The target was a BRCT domain-containing protein from Secundilactobacillus. Its binding site was mostly helical, with a leucine-rich surface bordered by polar residues and a short loop.

Target sequence: MSVDLKQCEVVFTGQLESMTRQQAMDLSQLCGAKPKSQVTKQTHFVIVGKVEKTFNEPLTTRKLNANVPVVTESEFLAWCGLVLTQRAHILDRNSTFKSYM

Starting binder, 78 residues: MPDLEKMSAKELLELMRRLLRELRAAAKDPKDKEIVQAFSILFAAYEQQMKKNGKVSKEEIREIIRAMISLLRRLRRR

Modelled complex:
């Protein structure tokens, strides 16, 4: 099962184990998501690290997170890998396809 | 092309590192540089997983390596 975060507003919470928060925001944006710093009513997904420390978040963010679907760090990384693999193949396929036309 | 199915996780990560150096050298326009930056962040994440957990998904890394090689071949044809 895979998640699709393309054009979704995402917020990172907790301590990510594989990267900094800034790296995660940069990677998500490069893969086509819309990273934000705080959860709002427009947030589609919250991406959580392996250690969930919700009591360390601002009170308003914690309340909104209770109603927003959760994506694990592992699911986020799998989505990023899938997107980059597809984009690398699409770029190659498009070049080859145009040559045949 | 190395036989990816016979490589260890550490060998696969070392190959990703070498491919990233070649991709950085080959990427000229901003859109290609953005894709290479994304691969770089993803590689760093897998390196950290290996460091902290002693294991990574070899299947995921093999797919990423194949994508990186495909991209590198395209960039070098320009």
């Amino acid at each position: 099962m895979s998640v699709d975060l393309k054009q979704c507003e995402v917020v990172f919470t907790g301590q990510l184990e594989s990267m900094t928060r800034q790296q995660a925001m940069d990677l998500s944006q490069l893969c086509g998501a819309k990273p934000k710093s705080q959860v709002t009513k427009q947030t589609h997904f919250v991406i959580v690290g392996k250690v969930e420390k919700t009591f360390n978040e601002p009170l308003t963010t914690r309340k909104l997170n209770a109603n927003v679907p959760v994506v694990t760090e592992s699911e986020f990384l799998a989505w990023c890998g899938l997107v980059l693999t597809q984009r690398a193949h699409i770029l190659d396929r498009n070049s080859t396809f145009k040559s045949y036309m | 092309m190395p036989d990816l199915e016979k490589m260890s996780a550490k060998e696969l990560l070392e190959l990703m590192r070498r491919l990233l150096r070649e991709l950085r050298a080959a990427a000229k326009d901003p859109k290609d540089k953005e894709i290479v930056q994304a691969f770089s962040i993803l590689f760093a994440a897998y390196e950290q997983q290996m460091k902290k957990n002693g294991k990574v998904s070899k299947e995921e890394i093999r797919e990423i390596i194949r994508a990186m090689i495909s991209l590198l071949r395209r960039l070098r044809r320009r």

All structures and binding effects here are model predictions and should not be taken as experimental findings.

The binder's helix 2 lay against target L27, L30 and L84 and reached the loop at E17 and S18, while helix 3 met target T85, L91 and D92. Each candidate carried swaps in the template, the best binder up to that point, and was compared with it.

Q37→R, in helix 2, was predicted to give an equivalent binder. The glutamine had rested on target L30. Arginine kept that contact and added a salt bridge to target D26, but exposed charge pairs compete with water, which may explain the lack of gain.

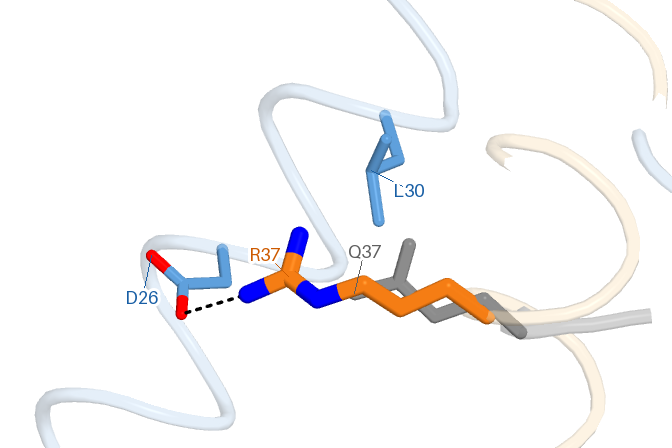
Q37→R beside target D26 and L30, with the old side chain gray, the new one orange and target residues blue. Here and below, any dashes link polar atoms that lie close in one sampled model; the discussion ignores those that don't recur across predictions.

A38→I, one position along, made the predicted interaction much weaker. Alanine had nestled against target L30 and L84, whereas the variant could not be placed reliably. A branched side chain probably did not fit where a methyl group had.

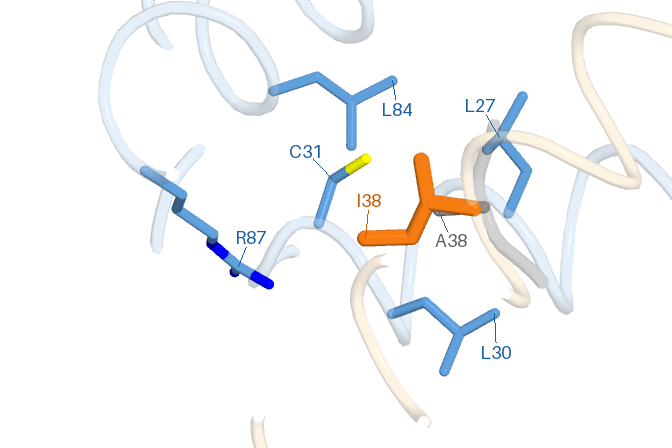
A38→I among target L27, L30, L84 and R87.

With A67→I and S70→M in helix 3, predicted binding was badly impaired. Isoleucine stayed on target T85, and methionine lay against target H89 and D92, which serine had only grazed. Either larger residue might have crowded the helix.

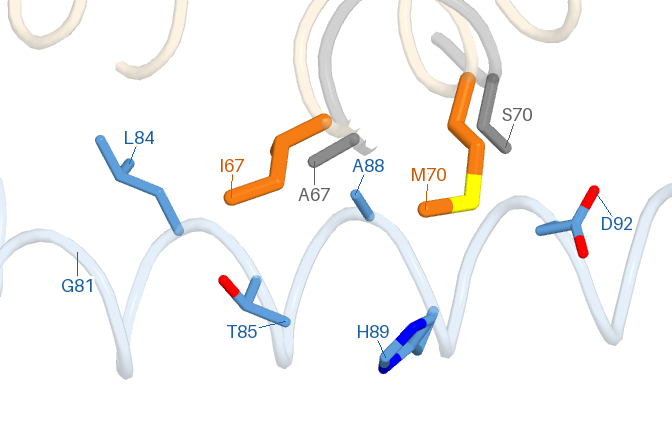
A67→I and S70→M near target T85, H89 and D92.

The short version for E34→K, in helix 2: likely no change. Both side chains leaned on target L30, suggesting that their carbon stems mattered more than their opposite charges.

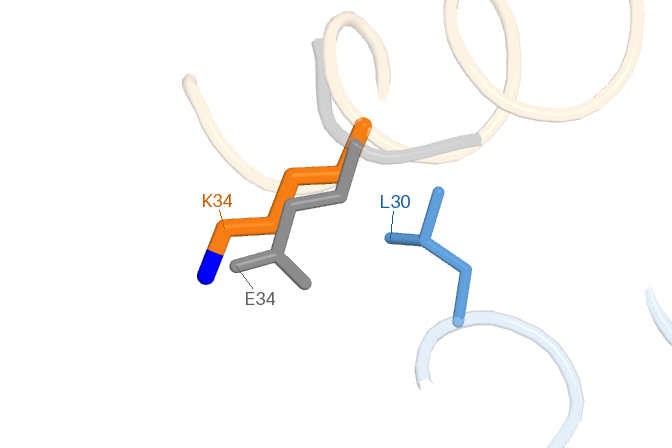
E34→K next to target L30.

With L42→P in helix 2 and R74→M in helix 3, the complex was expected to be far less stable. L42 had brushed target L77, G81 and L84, and R74 had lain on target L91 and D92. No dependable binding arrangement emerged. Proline interrupts helical hydrogen bonding and was the likelier culprit, though neither swap was tested alone.

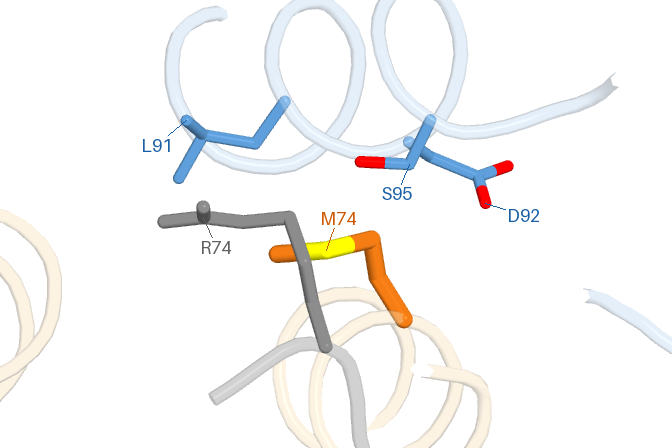
R74→M near target L91, D92 and S95.

L42→I with S70→P gave a poorer binder in the model. Isoleucine made fuller contact than leucine, against target L27, C80 and L84, but proline lost serine's light hold around target H89. Distortion of helix 3 may have outweighed the added packing.

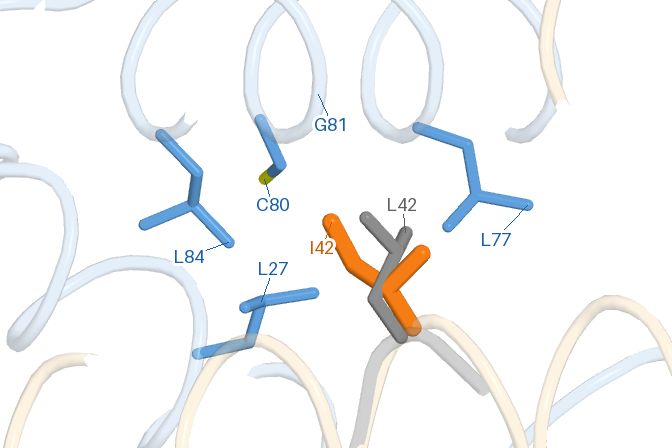
L42→I among target L27, C80 and L84.

F39→Y and I41→F, both in helix 2, weakened the computed interaction sharply. Tyrosine stayed against target L84 and added a hydrogen bond to its backbone. Phenylalanine extended isoleucine's contacts from target Q23 and L27 to D26 and L30, while binder A45 slipped off target S18. The extra bulk may have shifted the helix.

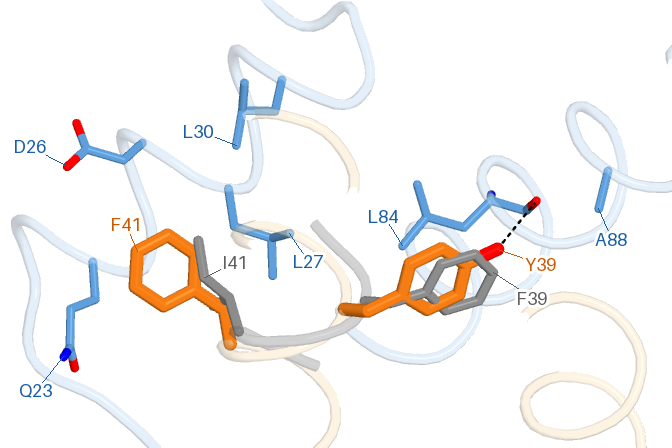
F39→Y and I41→F with target Q23, L27, L30 and L84.

The variant with I35→F in helix 2 and E60→R in helix 3 had improved predicted binding. Isoleucine had scarcely reached target R87 and L91, but the aromatic ring settled among L84, R87, A88 and L91, plausibly covering more nonpolar surface. Position 60 remained peripheral, near target A78, and binder A45 loosened from target S18. Both swaps entered the template.

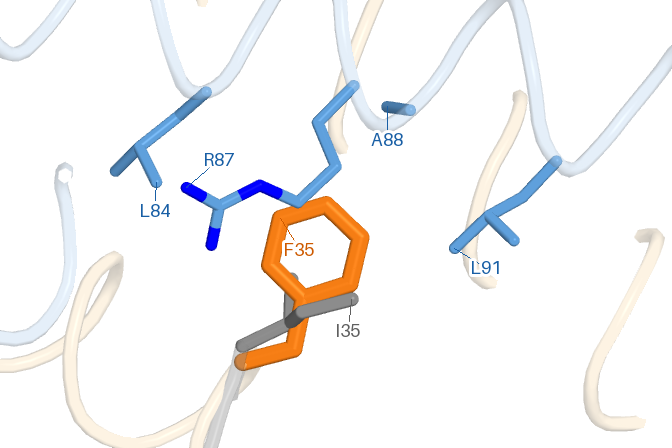
I35→F among target L84, R87, A88 and L91.

For I64→D with R77→G, both in helix 3, the forecast was much worse binding. Glycine gave up arginine's salt bridge to target D92 and hydrogen bond to target S95. Aspartate, like isoleucine, only skimmed target G81 and T85, but brought a charge with no evident partner. Either change could have been costly.

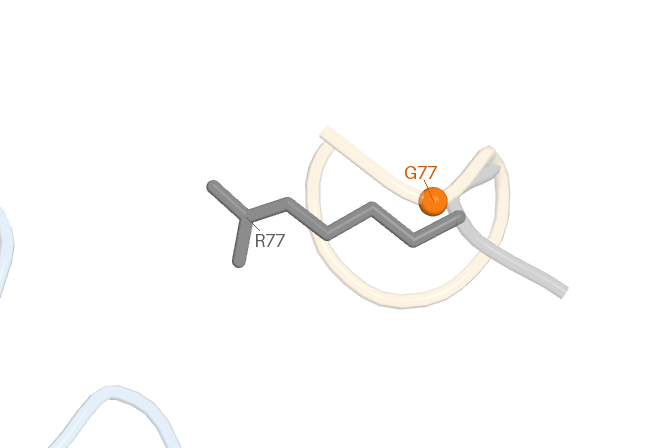
R77→G, with the old binder laid onto the new pose and no target residue close enough to draw.

R60→Q was expected to leave the complex as stable as before. Arginine had grazed target A78 and L82, and glutamine grazed only A78. The salt bridge from binder R77 to target D92 also lapsed, without apparent cost. This tolerance suggested that F35 had supplied the earlier gain. The template kept R60.

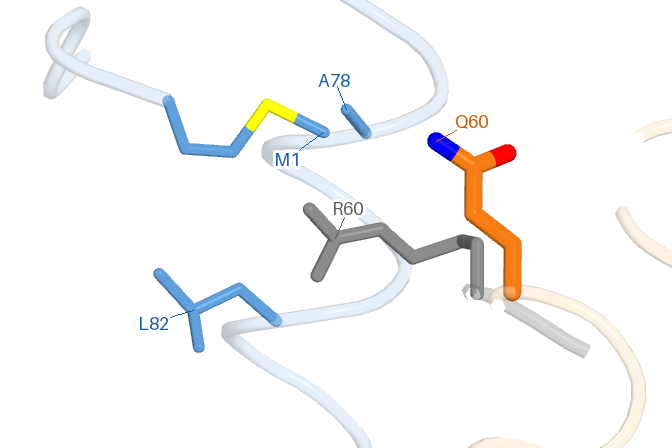
R60→Q near target A78 and L82.

R74→Y, in helix 3, produced a better predicted binder. Tyrosine lay on target L91 and S95, as arginine had in the template, but its flat ring may have suited the leucine better. Nearby, binder S70 gained contact with target H89, and binder R73 and R77 gained contacts with target D92. Y74 joined the template.

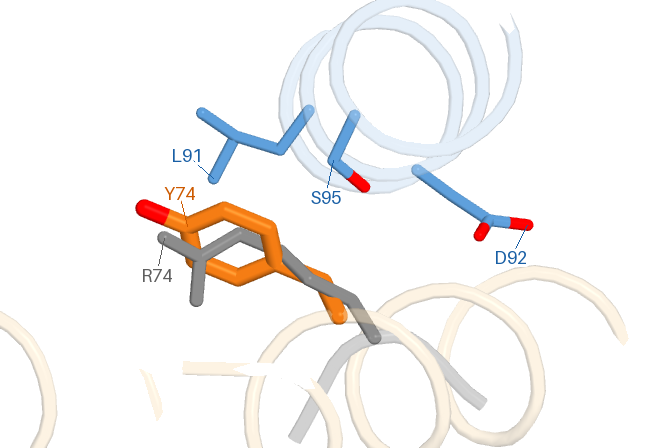
R74→Y beside target L91, D92 and S95.

A45→G with Q48→N, in helix 2, made the modelled interaction neither stronger nor weaker. Glycine, like alanine, hardly met the target loop. Asparagine kept glutamine's contact with target S18 and added a hydrogen bond to its backbone, perhaps offset by glycine's poor fit for a helix.

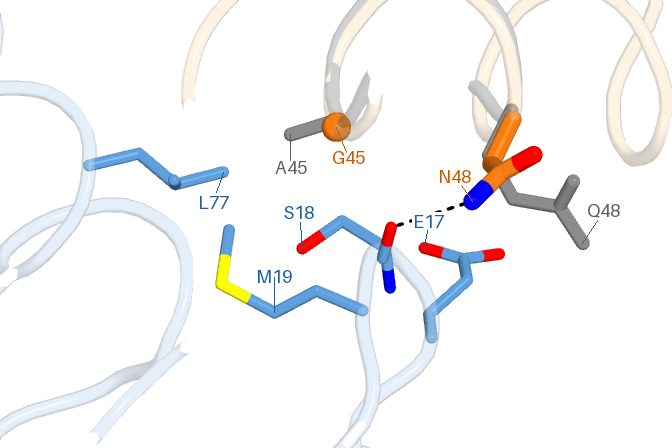
A45→G and Q48→N by target E17, S18 and M19.

When Q37→R was paired with I64→N, predicted binding was essentially unchanged. Arginine again bridged to target D26, this time leaving L30. Asparagine turned a faint contact with target T85 into a hydrogen bond. These polar links may only have replaced bonds to water.

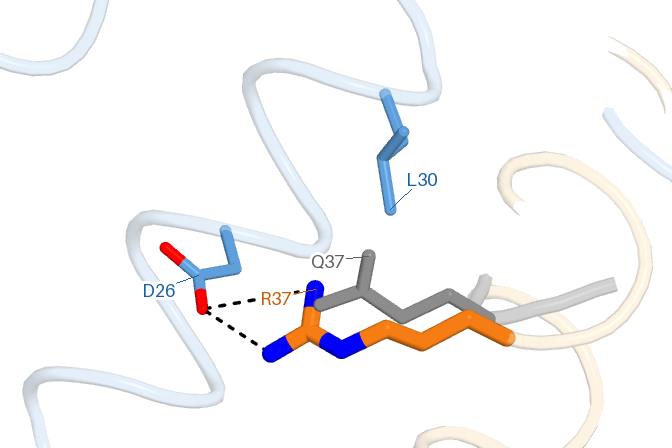
Q37→R near target D26 and L30.

Q49→I in helix 2, together with I64→N, pointed to far worse predicted binding. Q49 had sat loosely by target S18 and L77, and I64 by target T85, but the variant had no convincing placement. Because N64 had been tolerated in another pairing, suspicion fell on I49, though the contacts offered no explanation.

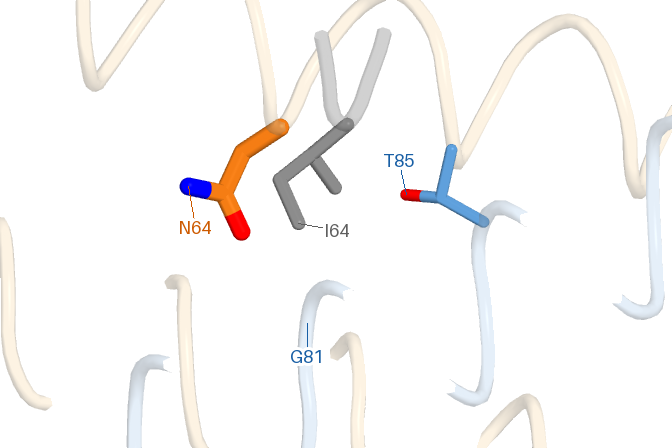
I64→N near target G81 and T85, with the variant laid onto the earlier design's pose.

E34→R with A67→L was expected to destabilize the complex greatly. Arginine stayed on target L30, and leucine reached beyond target T85 to A88. Meanwhile, binder K52 lost its hydrogen bond to the target E17 backbone, and binder S70 lost its hold on target H89. Since position 34 had accepted lysine, bulk at 67 was the likelier cause, perhaps wedging the surfaces apart.

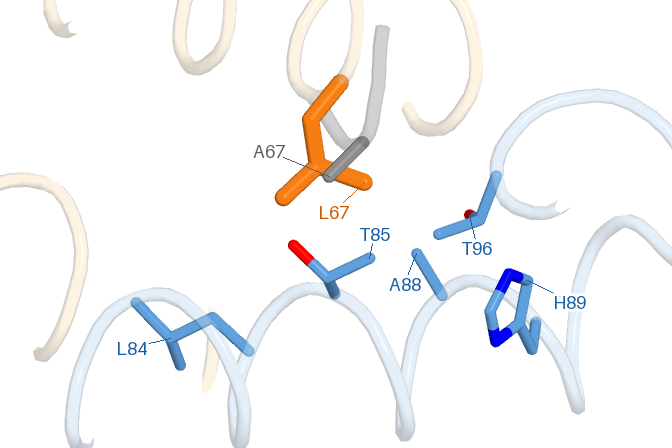
A67→L near target T85, A88 and H89.

E63→D with R73→A, both in helix 3, came out as likely no change. Either acid only brushed target T85. Alanine surrendered arginine's packing and salt bridge with target D92, suggesting that this pairing was dispensable.

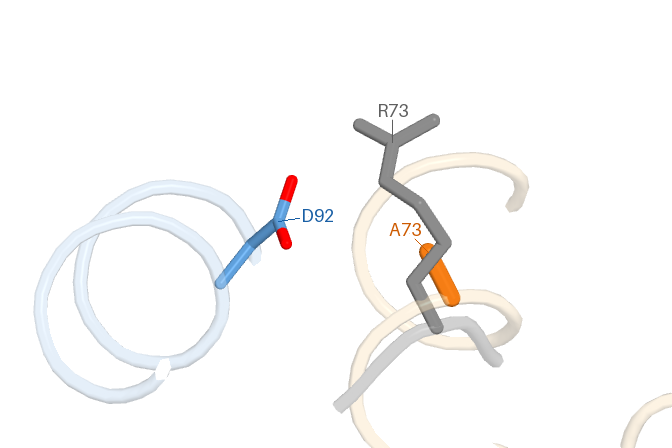
R73→A beside target D92.

The best design overall carried I35→F, E60→R and R74→Y. It was predicted to bind better than the starting binder, with a confidently modelled interface.

Final sequence: MPDLEKMSAKELLELMRRLLRELRAAAKDPKDKEFVQAFSILFAAYEQQMKKNGKVSKERIREIIRAMISLLRYLRRR

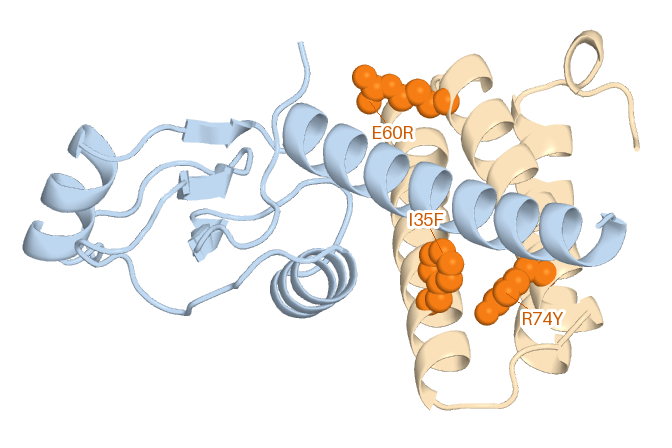
The final complex, with the target pale blue, the binder pale orange and the side chains that differ from the start as orange spheres.

For this target, the predictions favored aromatic side chains around target L91: binder F35, which also covered target L84, R87 and A88, and binder Y74, which reached target S95. Helix 2 also supplied F39 against target L84 and I41 against target L27, and enlarging the two together fared badly. Small residues appeared preferable at the close approaches, most clearly binder A38 against target L30 and L84, and, on evidence from paired swaps, binder A67 against target T85 and S70 beside target H89.

Polar contacts completed the interface, with binder K52 at the target E17 backbone and binder R77 at target D92, S95 and T96, although neither was tested alone. Binder positions 34, 37, 48, 60, 63 and 73 tolerated some variation, and added salt bridges or hydrogen bonds brought no clear predicted gain by themselves. The predictions argued against bulk at 38 and probably 67, and against proline within either contacting helix.